# Tuning a minibinder for a Burkholderiales acetyltransferase

The target is an N-acetylglutamate synthase and related acetyltransferase from Burkholderiales.

Target sequence: MTELNMLVRKIFPEELAWANEQYSEINFKLSTESDLIAIAEINGVKAGLGRLCAVDNKAGELGGMFVLPDFRGHAIAANIVDFLLKNSNYSTLYCLAFAHLEVFYKRFGFLPVDETKSVPKEVTDKFLWCRDTYDSSVLLMCREEFFTD

Starting binder sequence: NIFEKMEELIDKVVEEGEEPSFDELFKLLDELEKKEDFTDEEIEKLEKAASVLEDYLFAVSMDSKVSKKIKKNATELLEGLYKLLEKIEKKRKQ

All structures and binding effects here are predicted by computer rather than measured in a laboratory.

## The edge around target His100 and Arg107

Trial 1 is E54Q+E86D. Binder Glu54 rests against target Phe104 and forms a salt bridge with target Arg107, while binder Glu86 has no steady contact. What happens to binding if we introduce these mutations?

Prediction: Binding increases, and this variant becomes the parent sequence, the base for further mutations. Gln54 still touches target Phe104, and Asp86 takes over the salt bridge. The binder also shifts, rearranging contacts around target Arg72 and Gly73, so the benefit may extend beyond the new charge pair.

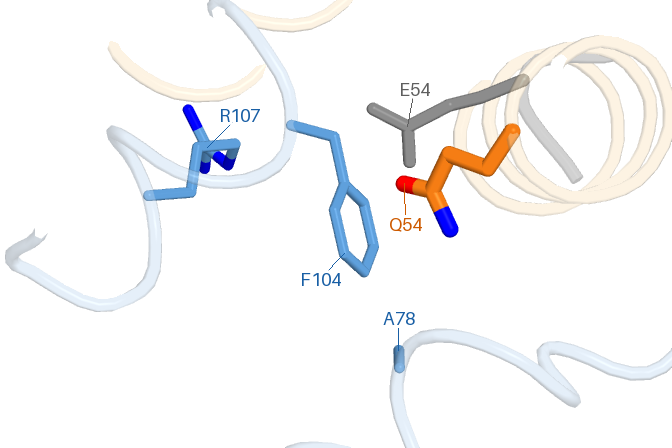
E54Q beside target Phe104 and Arg107, with the old side chain gray, the new one orange and target residues blue. In every panel, a dashed line is a polar contact in that particular model; some don't hold up in repeat predictions, and the text doesn't count them.

Trial 2 is V60T+T75S. Binder Val60 now has no steady contact, while binder Thr75 touches target His100 and Val103 and hydrogen-bonds to the His100 backbone. How does the pair change affinity?

Prediction: It probably raises it, and both mutations are kept. Ser75 retains the contacts with target His100 but leaves Val103, and Thr60 finds no partner. These contacts do not explain the gain.

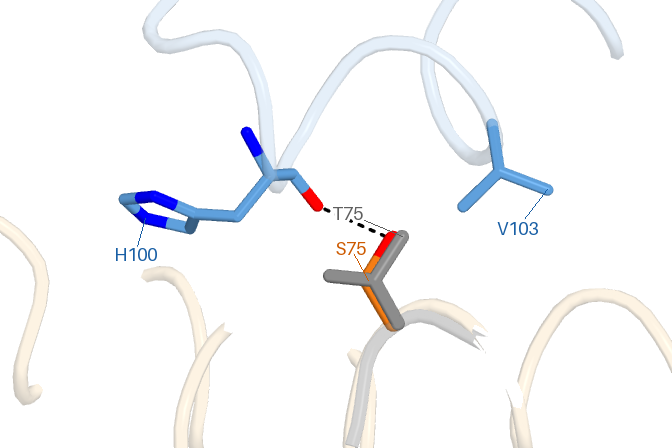
T75S beside target His100 and Val103.

Trial 3 is D37E+Q54E. Binder Asp37 lies in a loop without steady target contact, and binder Gln54 leans on target Phe104. How is binding affected?

Prediction: Very positively, making this the new parent sequence. Glu37 makes no steady contact, and the restored Glu54 touches target Phe104 without regaining its salt bridge. Longer-range attraction to target Arg107 might help, but neither mutation can be credited alone.

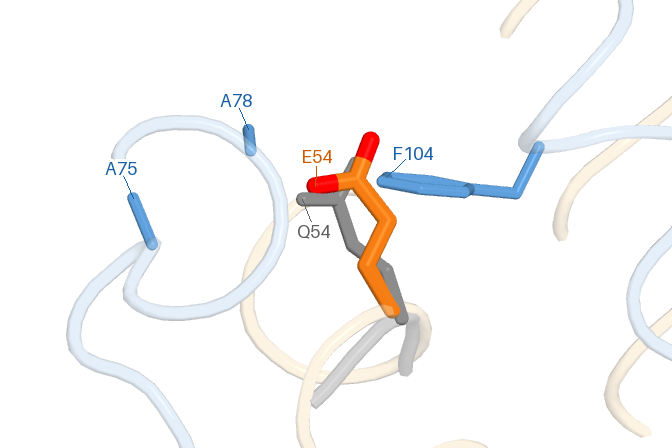
Q54E beside target Ala75, Ala78 and Phe104.

## The hydrophobic pocket and its rim

Trial 4 is L57Y+K68F. Leu57, on binder helix 3, touches target His100, and Lys68, on helix 4, hydrogen-bonds to the backbone of target Asp135. Do these mutations leave affinity intact?

Prediction: No, affinity drops sharply, and the parent sequence stays. Tyr57 additionally reaches target Leu101, but Phe68 has no steady partner, and binder Ser61 loses its hydrogen bond to target His100. The extra packing apparently cannot repay the lost polar contacts.

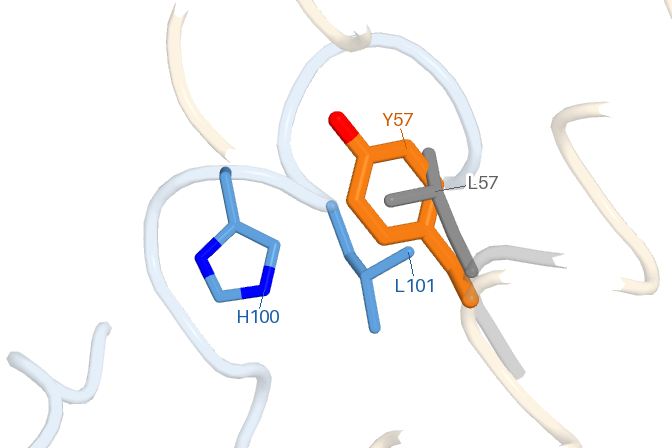
L57Y beside target His100 and Leu101.

Trial 5 is L57W+F58M. Binder Leu57 lies against target His100, while its neighbor Phe58 nestles among target Met65, Val67, Ala77, Leu101, Phe104 and Tyr105. Does this variant bind less well than the parent sequence?

Prediction: Yes, far less well, so it is discarded. Trp57 adds contact with target Leu101, and Met58 stays in the pocket but loses target Tyr105. Flexible methionine may fill this space less snugly than a phenyl ring, though the bulky tryptophan could also contribute.

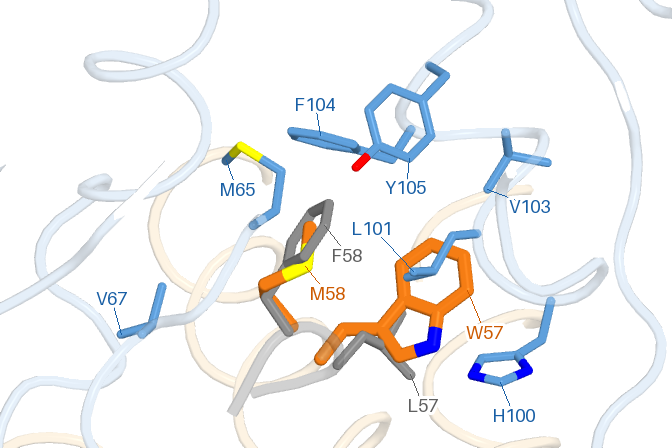
L57W+F58M among target Met65, Val67, His100, Leu101, Phe104 and Tyr105.

Trial 6 is A59S+E79D. Binder Ala59 touches target Val67 and Arg72, and binder Glu79 touches target Val103. If we make both changes, what happens to binding?

Prediction: Binding stays about the same, and the parent sequence is retained. Ser59 meets target Val67 and Pro69 and hydrogen-bonds to target Arg72, while Asp79 keeps the old contact. Both modest changes seem tolerated, but the added hydrogen bond brings no evident net gain.

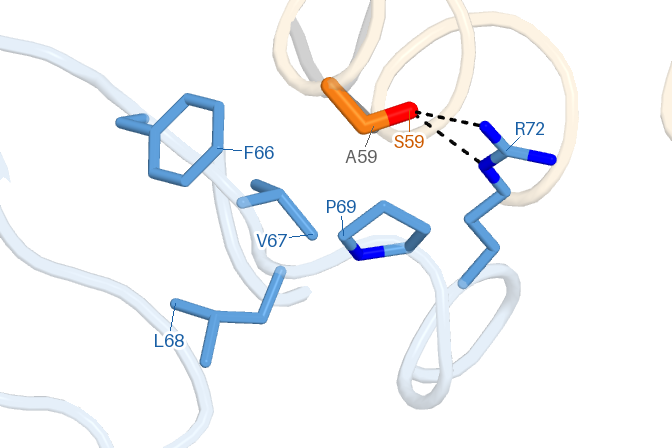
A59S beside target Val67, Pro69 and Arg72.

Trial 7 is F58W+A59Q. Binder Phe58 occupies the hydrophobic pocket, with binder Ala59 alongside against target Val67 and Arg72. How does enlarging both change affinity?

Prediction: It probably lowers it greatly, and neither mutation is kept. The binder cannot be placed reliably on the target, so its new contacts are unknown. Crowding at either position is a plausible cause.

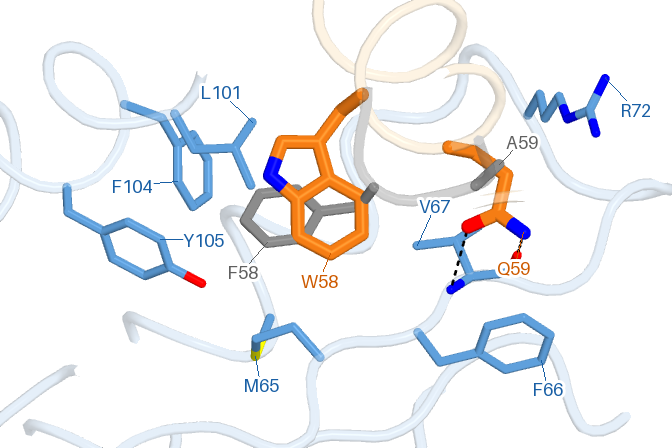
F58W+A59Q with target Met65, Val67, Arg72, Leu101 and Phe104.

Trial 8 is K48M+Y82K. Binder Lys48 only grazes target Gly73, whereas binder Tyr82 lies across target Val103, Phe104 and Arg107. How is binding affected?

Prediction: Very negatively, so the parent sequence stands. Met48 remains marginal. Lys82 loses the hydrophobic contacts and puts a positive charge beside target Arg107, while binder Leu78 comes away from target Val103. Repulsion and lost packing likely act together.

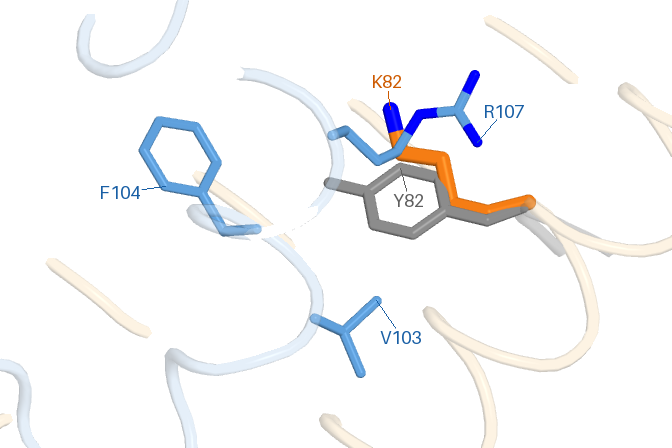
Y82K beside target Val103, Phe104 and Arg107.

## The target's Gly73 loop and Val103 helix

Trial 9 is D55L+L78I. Binder Asp55 hydrogen-bonds to the target backbone from Gly73 through Ala77, and binder Leu78 touches target Val103. Is affinity left intact?

Prediction: No, it falls steeply, and the variant is set aside. No dependable bound arrangement emerges. Where a loop enters a helix, as this target stretch does, exposed backbone NH groups can cradle a carboxylate. Leucine cannot accept their hydrogen bonds, which may explain the loss, although Ile78 could share the blame.

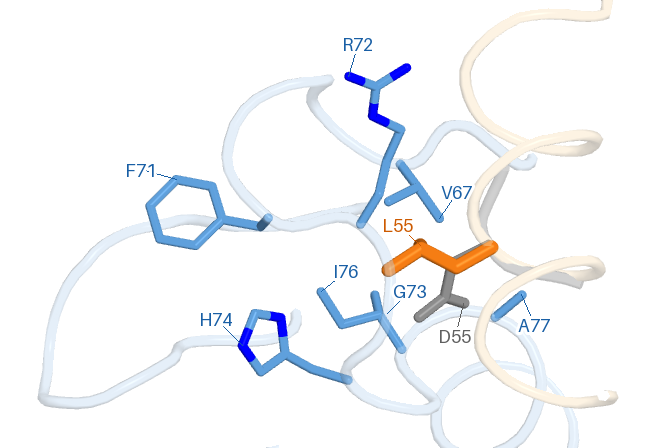
D55L, overlaid on the parent sequence's pose, with target Arg72, Gly73, His74, Ile76 and Ala77.

Trial 10 is V52L+A59Y. Binder Val52 rests on target Gly73, and binder Ala59 on target Val67 and Arg72. Does this variant bind less well than the parent sequence?

Prediction: Yes, less well, and it is not kept. Leu52 adds contact with target Arg72, while Tyr59 trades alanine's partners for target Pro69. Binder Asp55 also stops packing against target Ile76, suggesting that added bulk disturbs the fit along the loop.

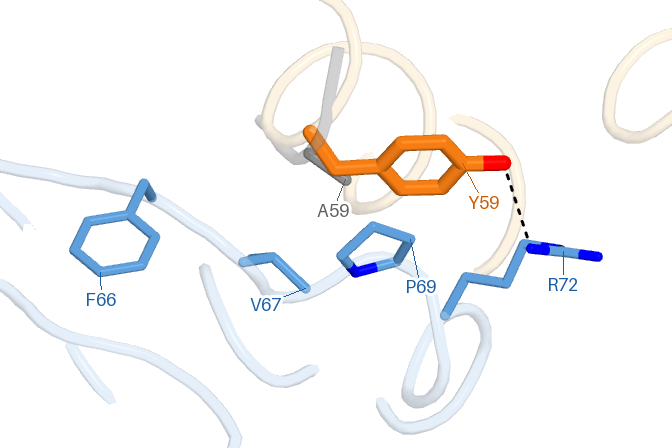
A59Y beside target Val67, Pro69 and Arg72.

Trial 11 is L78I+E79V. Leu78 and Glu79, on binder helix 4, both touch target Val103. What happens to binding when we swap them?

Prediction: Binding decreases greatly, leaving the parent sequence in place. Both new residues still touch target Val103, but binder Tyr82 no longer does. Target Arg107 loses its salt bridge to binder Asp86 and bonds with binder Glu54 and Tyr82 instead. Beta-branched side chains suit helices less well and may alter how this one sits.

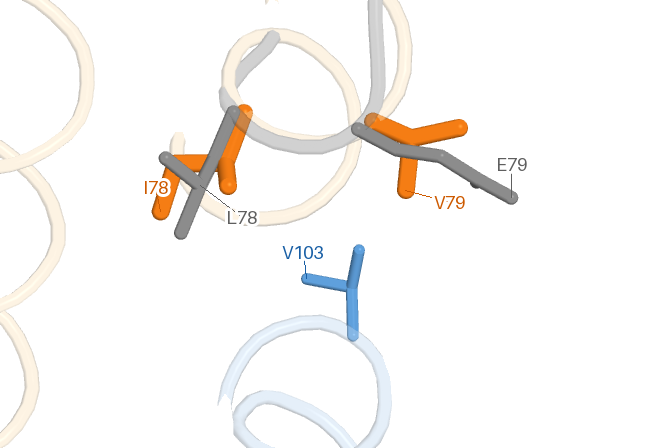
L78I+E79V beside target Val103.

Trial 12 is A59D+K68E. Binder Ala59 contacts target Val67 and Arg72, and binder Lys68 bonds to the backbone of target Asp135. How do these acidic replacements change affinity?

Prediction: They probably lower it, and both are dropped. Asp59 touches target Pro69 and forms a salt bridge with target Arg72, and Glu68 hydrogen-bonds to target Ser136. However, binder Asp55 loses its backbone bond to target Ala75 and some nearby packing, which may outweigh those gains.

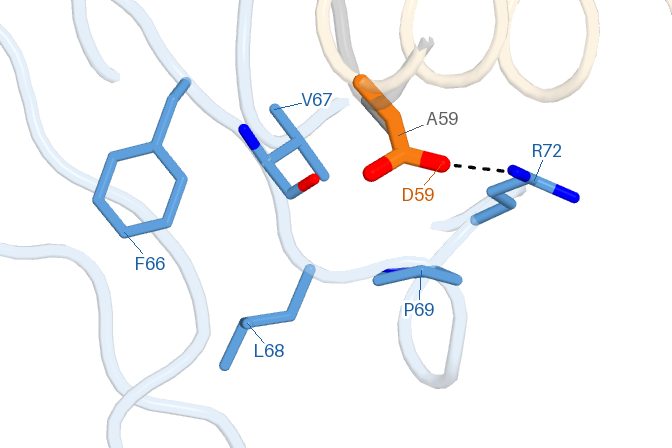
A59D beside target Val67, Pro69 and Arg72.

Trial 13 is L78F+D86E. Binder Leu78 leans on target Val103, and binder Asp86 pairs with target Arg107. How is binding affected?

Prediction: Very negatively, so the parent sequence is unchanged. Phe78 additionally reaches target Phe104, but Glu86 gives up the salt bridge to binder Glu54, and binder Ser61 loses its bond to target His100. Glu86 also lacks a partner in the starting design, suggesting that the shorter aspartate has the more suitable geometry.

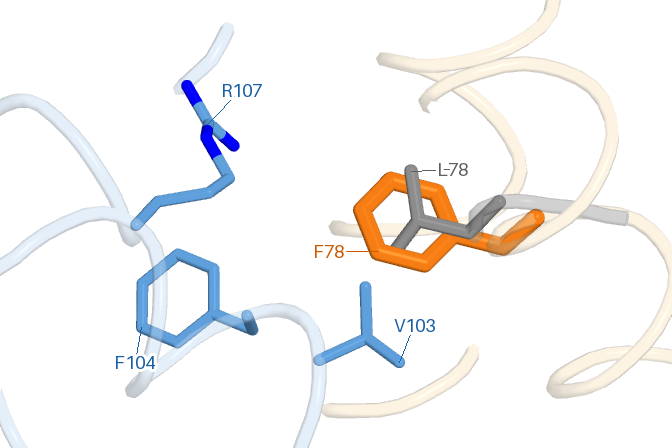
L78F beside target Val103, Phe104 and Arg107.

## Binder helix 3 and the loop beyond it

Trial 14 is D55I+M62I. Binder Asp55 bonds to the target backbone from Gly73 through Ala77, and binder Met62 sits among target Ile26, Phe28, Phe98 and Tyr134. Do the isoleucines leave affinity intact?

Prediction: No, affinity drops, and neither is kept. Ile55 touches target Val67, Pro69 and Arg72 but makes none of the backbone bonds, while Ile62 loses target Phe28 and Tyr134. Both the missing carboxylate and the shorter reach at position 62 probably matter.

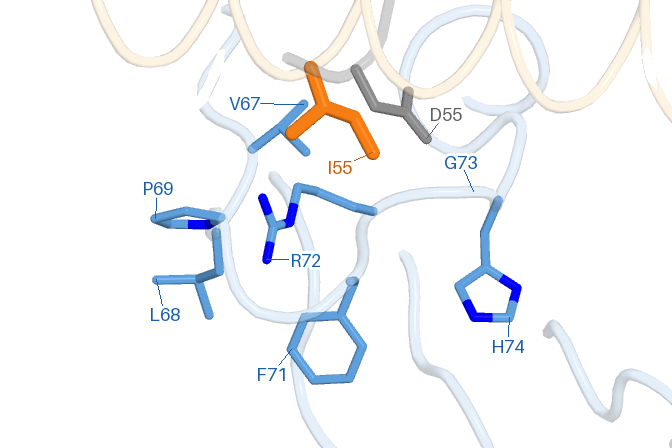
D55I beside target Val67, Pro69, Arg72 and Gly73.

Trial 15 is E54D+S61A. Binder Glu54 touches target Phe104, while binder Ser61 touches target Phe98 and hydrogen-bonds to target His100. Does this variant bind less well than the parent sequence?

Prediction: Yes, less well, so the parent sequence holds. Both residues keep their packing partners, but Ala61 has no hydroxyl for the hydrogen bond. That loss is a likely cause, though an effect of Asp54 cannot be excluded.

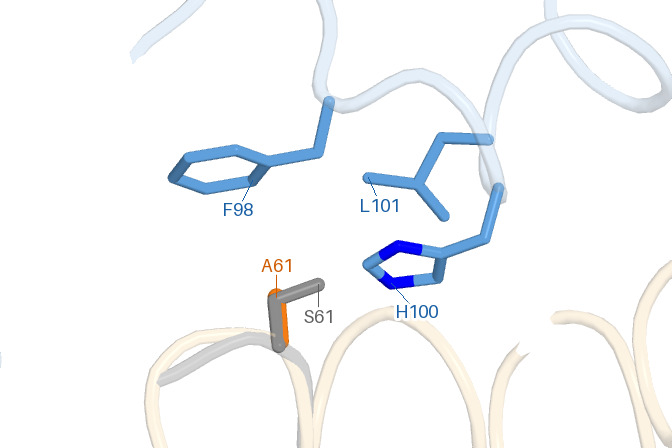
S61A beside target Phe98, His100 and Leu101.

## The whole interface

The best design comes from trial 3. It carries D37E+V60T+T75S+E86D and is predicted to bind far better than the start, with a confidently modelled interface.

Final binder sequence: NIFEKMEELIDKVVEEGEEPSFDELFKLLDELEKKEEFTDEEIEKLEKAASVLEDYLFATSMDSKVSKKIKKNASELLEGLYKLLDKIEKKRKQ

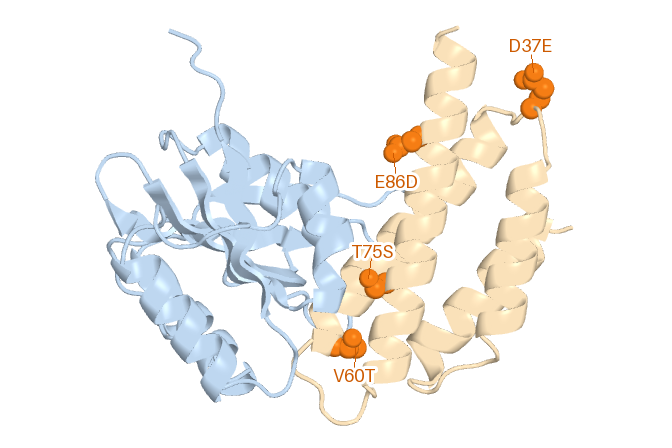
The final complex, with the target pale blue, the binder pale orange and side chains that differ from the start as orange spheres.

Because mutations come in pairs, the lessons for single positions are inferences. The predictions favor a binder anchored by Asp55, whose carboxylate meets the target backbone from Gly73 through Ala77, and Phe58, whose ring fits the hydrophobic pocket. Beside them, they favor a small alanine or serine at 59, a Ser61 hydroxyl for target His100, and a long hydrophobic Met62 reaching target Phe28 and Tyr134.

On binder helix 4, they favor Lys68 and Ser75 for bonds to the target backbone, Leu78 and Tyr82 against target Val103, and Asp86 paired with target Arg107, with binder Glu54 nearby on helix 3.

They disfavor hydrophobic replacements at binder position 55, extra bulk at 57 through 59, beta-branching at 78 and 79, and positive charge facing target Arg107. In these models, a new contact tends not to help when it disturbs the anchors.